# Nanobody substitutions against an L,D-transpeptidase domain

A loop histidine, set between a pair of alanines and an isoleucine-proline stretch, was the landmark of this site on a bacterial L,D-TPase catalytic domain-containing protein. The binder was a 124-residue nanobody, numbered here sequentially and not by an antibody scheme.

Target sequence: MNLGRKGLGWGRGLHGLALGAGPVKREGDGRAPAGIFAVGPGFAEDPAGVGAAHIPVRLVDGGLVCVDDLASAHYNELLEKSGETDWKSAETMLRPDGQYRMGAFVQHNVSPKAPGGGSCIFLHIWAGKGMGTAGCTSMAPENLLAVLRWLDAGKRPVLVQLTRRDYARLRSAWRLPELRQ

Starting nanobody: QVKLEESGGGLVQAGGSLRLSCAASERSLRRYFIAWFRQAPGAEREFVAVISLAGGSTYYADSVKGRFTISRDNAKVTVYLQMNNLKREDTAVYFCAVAREWYRPETTSSYDYWGQGTQVTVSS

Computed backbone of the complex, before any changes:
Amino acid sequence: MNLGRKGLGWGRGLHGLALGAGPVKREGDGRAPAGIFAVGPGFAEDPAGVGAAHIPVRLVDGGLVCVDDLASAHYNELLEKSGETDWKSAETMLRPDGQYRMGAFVQHNVSPKAPGGGSCIFLHIWAGKGMGTAGCTSMAPENLLAVLRWLDAGKRPVLVQLTRRDYARLRSAWRLPELRQ
Amino acid sequence: QVKLEESGGGLVQAGGSLRLSCAASERSLRRYFIAWFRQAPGAEREFVAVISLAGGSTYYADSVKGRFTISRDNAKVTVYLQMNNLKREDTAVYFCAVAREWYRPETTSSYDYWGQGTQVTVSS
């Protein structure tokens, strides 16, 4: 599993204001978001290949984008293009390199949105083992498929991303499970 | 908004074959998933099969695997259900349905629009 090439930065998720030392995530900073985040929807070039999915899985084709323009009403939204758009930039989800062949939206900075707080953060297929990301969390295709099949929208699945030090410090306050050695 | 029209039902002897068609009114359904469900008298609607119109991938109920084949013709926005080696237990009204999202494909509440149904009756 790979994280942002510059490490973690505090994200905007389900966690409270008990932030520790360290950077706060910003747009384009090369950091994956630290904290607790809802996960979903999923996305795939072949949604049926996920099987009997228990989270919604969006079709990845030439029309699916994630808007990263701070001026857009759709900032940090995964949506299908239709007609006129109000953004000057968006991430096209259909990639030639196949990194978005399947994945899931990590709900960093979604409600409420802070302009410039970071956008379009996914779980997705890695470029290769040990290759840092621009801010997403990436993994081998077989591991990601297992995650997608495990996710259940009715059970409110979350992603917890923390350094080992921050996990130990926040475990009691955030009611996180005990880590195994 | 989306209208679905089933056809091809009828009376057939056990062991026989029948091909159902589901024609959709919208030509821009390439992002959608079209399924067949069936309902025997006094029973709930039961999932049969589903196809992704974009990728052509399919998913089947265990009870019909190996006997039924779902397929598509995207030029006509038509989905087919080829039913072979029919059994008396296959007697039902067959409905096609469409969903915009891939989510719990065996569950009726996942589908936004439904056809009127076509009767399939398998006799001994």

All structures and effects on binding came from structure prediction, and none was measured.

In the starting model, the binder's CDR3 ran along the target from Pro47 to Val57, passing that histidine, His54. CDR2 reached target Asp46, Ala52 and Leu59, while CDR1 met Pro47, Leu59 and the acidic Asp61 and Glu80. Each mutant was made from, and compared with, the best design so far, called the incumbent.

## 1. Y103R

Checked in silico, Y103R looked like a major downgrade. The binder's Tyr103, in CDR3, had rested against target His54, Ile55 and Pro56, whereas the arginine mutant could not be placed reliably on the target. A flexible, charged chain was probably a poor substitute for an aromatic ring on this largely nonpolar patch.

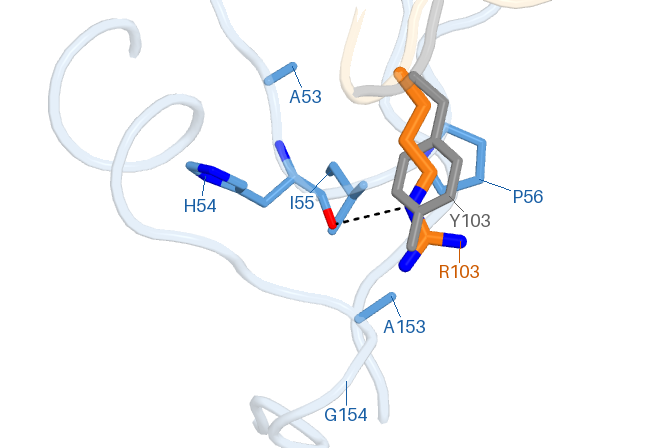
Y103R near target His54, Ile55 and Pro56, with the old side chain in gray, the new one in orange and target residues in blue. Throughout, dashed lines are the polar contacts of just the one model drawn; the text goes by what most predictions agree on, which may be fewer bonds.

## 2. F33Y

F33Y was worth a look, because it improved predicted binding. In CDR1, Phe33 had packed against target Pro47. Tyrosine kept the ring and added a hydroxyl, but only grazed Pro47 and Leu59, and the binder's Ala54 lost its contact with Leu59. These contacts did not explain the gain. The mutant became the incumbent.

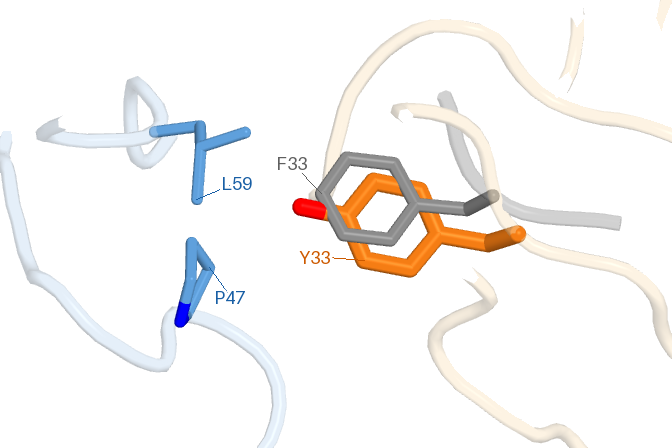
F33Y beside target Pro47 and Leu59.

## 3. S52T/Y103I

The S52T/Y103I pair sharply reduced predicted affinity. In CDR2, Ser52 had made no lasting target contact, and threonine only brushed Ala48. Ile103 still met target His54, Ile55 and Pro56 but missed Ala153, which the tyrosine reached in this incumbent. Elsewhere, the binder's Trp102 lost its packing against Gly51, while Arg30 picked up a salt bridge to Asp61. A branched side chain may have fitted less well than a flat ring at 103, though neither substitution was tested alone.

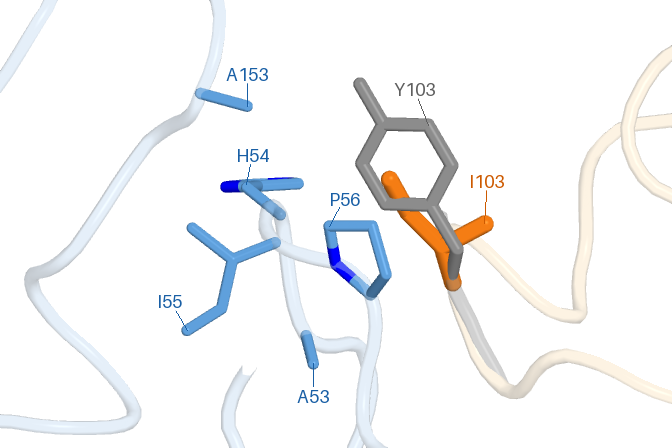
Y103I among target His54, Ile55, Pro56 and Ala153.

## 4. Y32H/T58A

In silico, Y32H/T58A came out as an upgrade. Neither position 32 in CDR1 nor position 58 in CDR2 held a steady contact with the target, before or after. An indirect effect on loop shape was possible, but the contacts offered no explanation, and the credit could not be divided. Both substitutions joined F33Y in the incumbent.

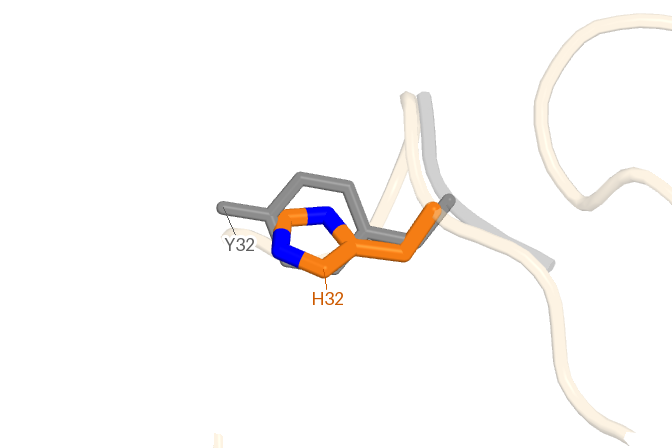
Y32H, with no target residue near enough to be drawn.

## 5. R31N/P105F

R31N/P105F merited a look, because it severely impaired predicted binding. The binder's Arg31, in CDR1, had lain against target Leu59 and formed salt bridges with Asp61 and Glu80, while Pro105 in CDR3 had packed against Ala52. The mutant had no dependable binding pose. Asparagine removed the charge and reach of the arginine, and phenylalanine replaced a compact, backbone-restraining residue with a bulky one. Either could have been responsible.

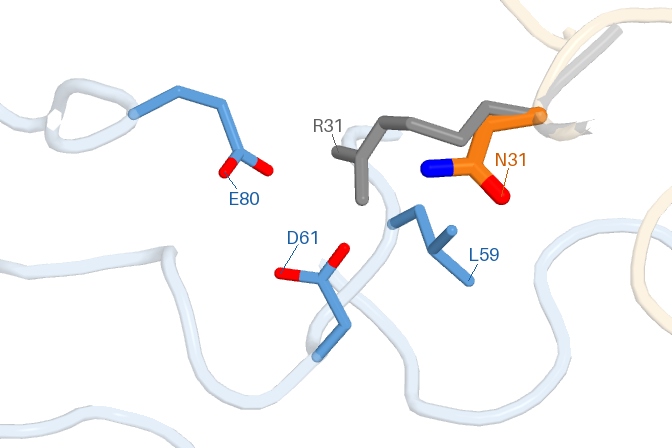
R31N near target Leu59, Asp61 and Glu80.

## 6. Y103G

The Y103G substitution greatly lowered predicted affinity. Where the binder's tyrosine had covered target His54, Ile55, Pro56 and Ala153, glycine made only glancing contact with Ala53, Ile55 and Pro56. Removing the side chain gave up that packing and may also have loosened CDR3.

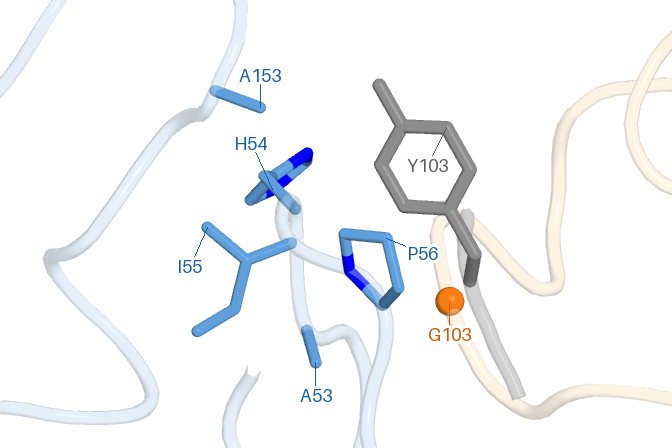
Y103G against target Ala53, His54, Ile55, Pro56 and Ala153.

## 7. R104Y

When modelled, R104Y looked like a steep downgrade. In the incumbent, CDR3's Arg104 made a backbone-to-backbone hydrogen bond with target Ala53, packed against His54 and formed a salt bridge with Asp152. With tyrosine, the model could not settle on a pose. The backbone bond was in principle open to either residue, so the loss more likely reflected the missing charge or the poor fit of a rigid ring.

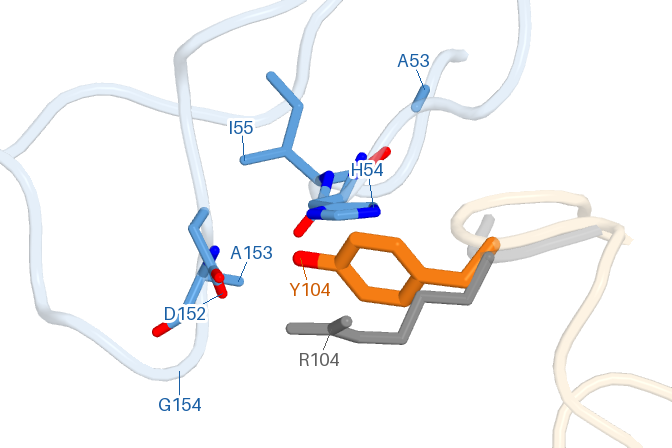
R104Y, laid onto the earlier design's pose, near target Ala53, His54 and Asp152.

## 8. Y103W

Y103W deserved a look, because it weakened predicted binding by a wide margin. Tryptophan kept the packing against target His54, Ile55 and Pro56 but lost Ala153, while the binder's Tyr33 gained contact with Pro47. So modest a change hardly accounted for the size of the drop. Taken with the arginine, isoleucine and glycine mutants, it suggested that position 103 depended on tyrosine's particular size and shape, and that an aromatic or hydrophobic side chain was not enough.

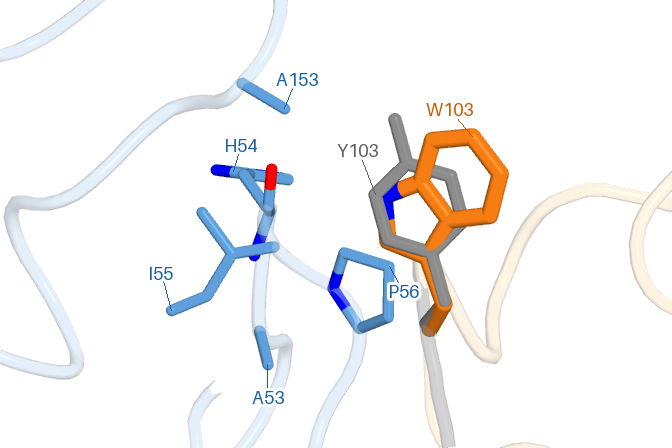
Y103W among target His54, Ile55, Pro56 and Ala153.

## 9. E101Y/P105Y

The E101Y/P105Y substitutions cut predicted affinity drastically. These CDR3 residues had packed against the target, Glu101 on Pro56 and Pro105 on Ala52, and the mutant yielded no trustworthy pose. The new rings may have crowded the interface, or the loop may have lost its shape without the proline. Their separate effects remained unknown.

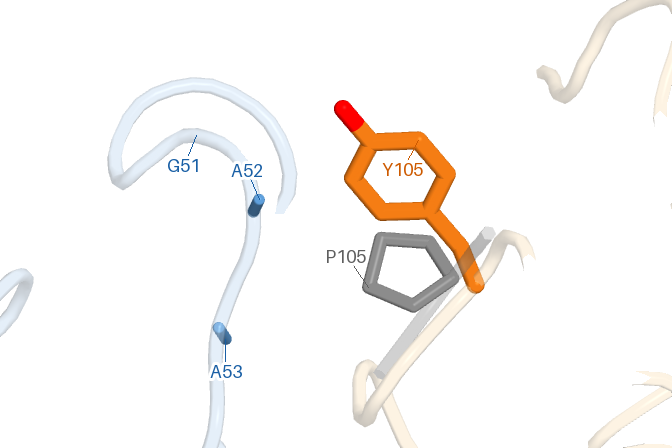
P105Y near target Gly51, Ala52 and Ala53.

## 10. G55V

Checked computationally, G55V looked like an upgrade. Gly55 in CDR2 had made no steady target contact, whereas valine packed against Asp46. The small branched side chain probably filled unused space, and may have stiffened the loop. Although the binder's Tyr103 lost touch with target Ala153, the mutant became the incumbent.

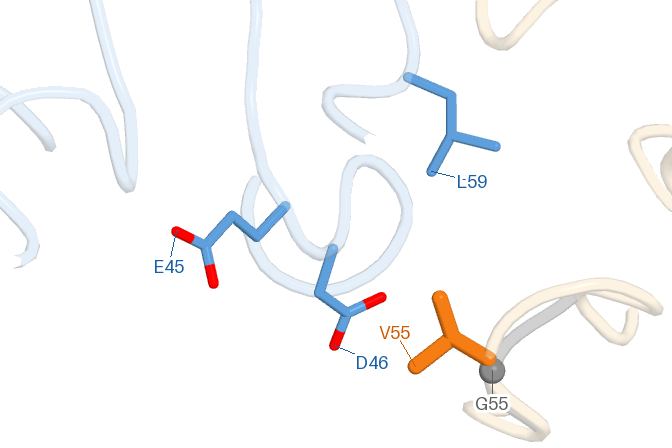
G55V beside target Glu45, Asp46 and Leu59.

## 11. Y33S

Y33S was worth examining, because it impaired predicted binding. The binder's Tyr33 packed against target Pro47 in this incumbent, and serine made no lasting contact. Trp102 also lost its packing against Gly51. New contacts, from the binder's Ala54 to Leu59 and Glu106 to Ala52, did not compensate. Aromatic rings pack well against proline, and a hydroxyl without the ring seemed insufficient here.

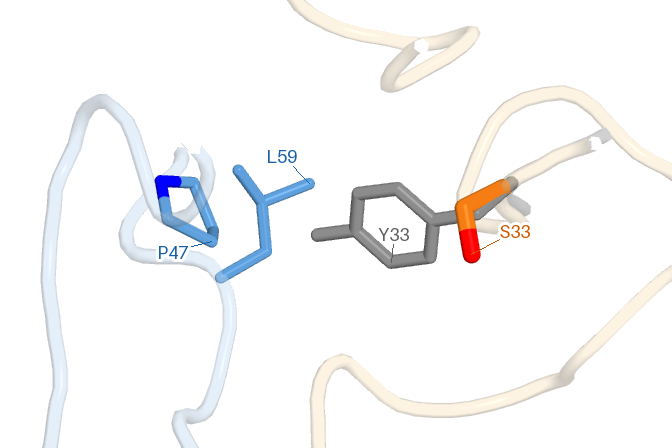
Y33S near target Pro47 and Leu59.

## 12. R31D

The R31D substitution reduced predicted affinity. The binder lost the arginine's salt bridges to target Asp61 and Glu80, and aspartate only skimmed Leu59. A short, negative side chain was presumably ill suited to these acidic neighbours. This single substitution supported keeping arginine, although it could not settle what asparagine had contributed to the earlier R31N/P105F result.

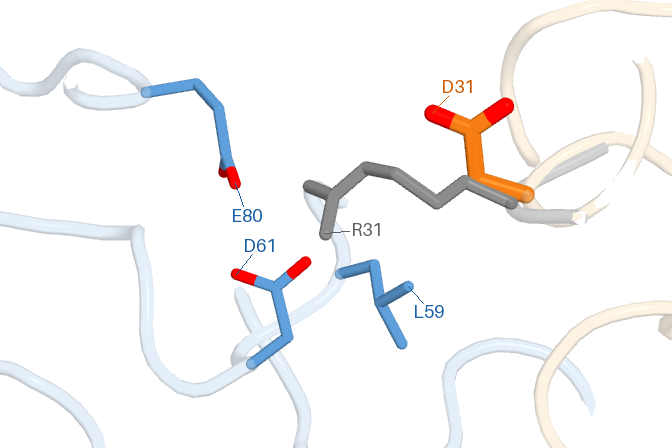
R31D near target Leu59, Asp61 and Glu80.

## 13. V55F/P105I

In the model, V55F/P105I appeared to be a large downgrade. The binder's Phe55 extended valine's contact with target Asp46 to Glu45 and Leu59, Ile105 still packed against Ala52, and Tyr103 regained Ala153. The broader contact did not explain the loss. Every mutant lacking Pro105 had fared much worse, which hinted that proline helped shape CDR3. Each carried a second substitution, however, so Phe55 could not be cleared.

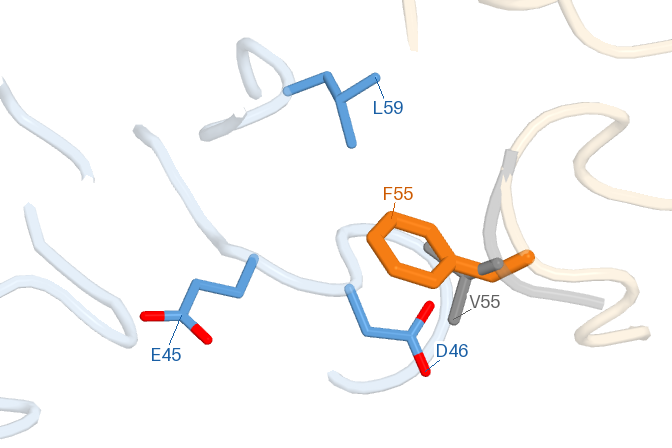
V55F beside target Glu45, Asp46 and Leu59.

## 14. Y59F

Y59F was worth a look, because it left predicted binding about where it was. In CDR2, phenylalanine packed against target Gly51 and Ala52 just as tyrosine had, and the binder's Ala54 regained Leu59. The ring apparently did the work on this small, nonpolar surface, with little need for the hydroxyl. The incumbent kept Tyr59.

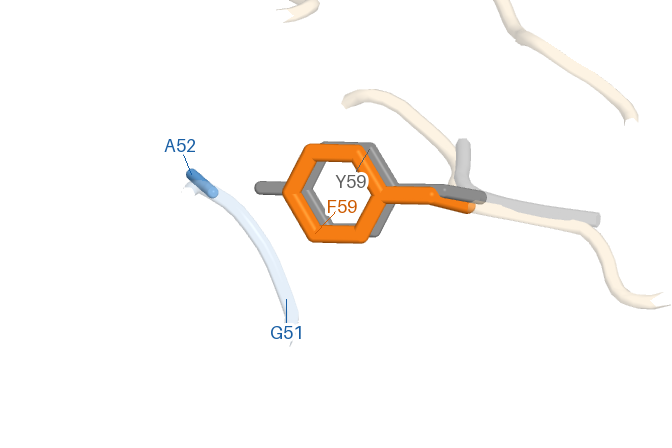
Y59F against target Gly51 and Ala52.

## 15. W102I

The W102I substitution markedly reduced predicted affinity, by a large margin. Trp102 in CDR3 had packed against target Pro47, Ala48, Gly51 and Val57 and hydrogen-bonded to the backbone of Pro47 and Gly51. Its own backbone had also paired with that of Val57. The isoleucine mutant had no reliable pose, probably because it offered neither the broad indole surface nor a side-chain hydrogen-bond donor.

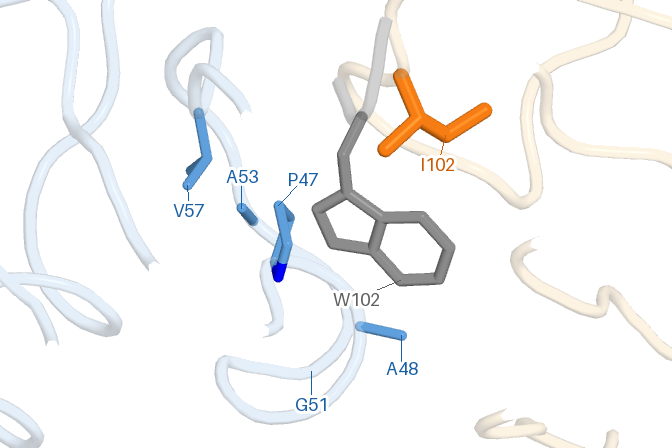
W102I, laid onto the earlier design's pose, near target Pro47, Ala48, Gly51 and Val57.

## The resulting design and what the target favored

The best design carried Y32H/F33Y/G55V/T58A. Its predicted binding was far better than that of the start, and its interface was modelled with confidence.

Final nanobody: QVKLEESGGGLVQAGGSLRLSCAASERSLRRHYIAWFRQAPGAEREFVAVISLAVGSAYYADSVKGRFTISRDNAKVTVYLQMNNLKREDTAVYFCAVAREWYRPETTSSYDYWGQGTQVTVSS

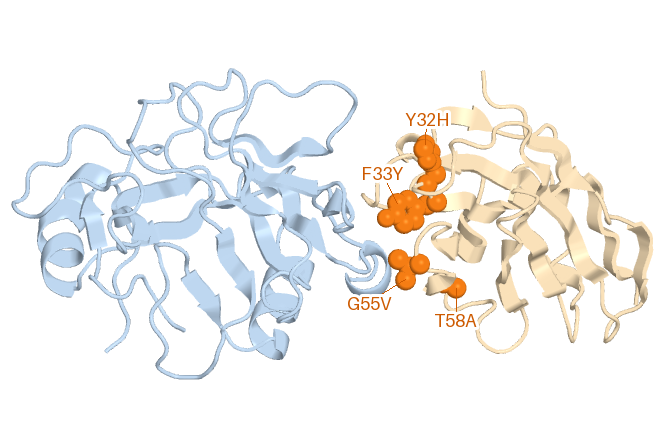
The final complex, with the target in pale blue, the binder in pale orange and the side chains that differ from the start as orange spheres.

The predictions favored leaving the centre of CDR3 intact: Trp102 for packing and backbone hydrogen bonds around target Pro47 and Gly51, Tyr103 across His54, Ile55 and Pro56, and Arg104 beside His54. The Arg104 salt bridge to Asp152 was absent from the final model, so charge may not have been that residue's main contribution. Keeping Glu101 and Pro105 also looked prudent, though the evidence came only from double mutants.

Around that core, the models favored a long, positive side chain at binder position 31 facing target Asp61 and Glu80, a tyrosine at 33 against Pro47, and valine over glycine at 55 beside Asp46. Either tyrosine or phenylalanine served at 59, over Gly51 and Ala52. His32 and Ala58 helped as a pair for reasons unknown, and the hydrogen bond from the binder's Ser57 to Asp46 persisted but was never tested.

The predictions argued against an acid at 31, loss of the ring at 33, and every replacement tried at 102 to 104, whether larger or smaller. All the predicted gains came from CDR1 and CDR2.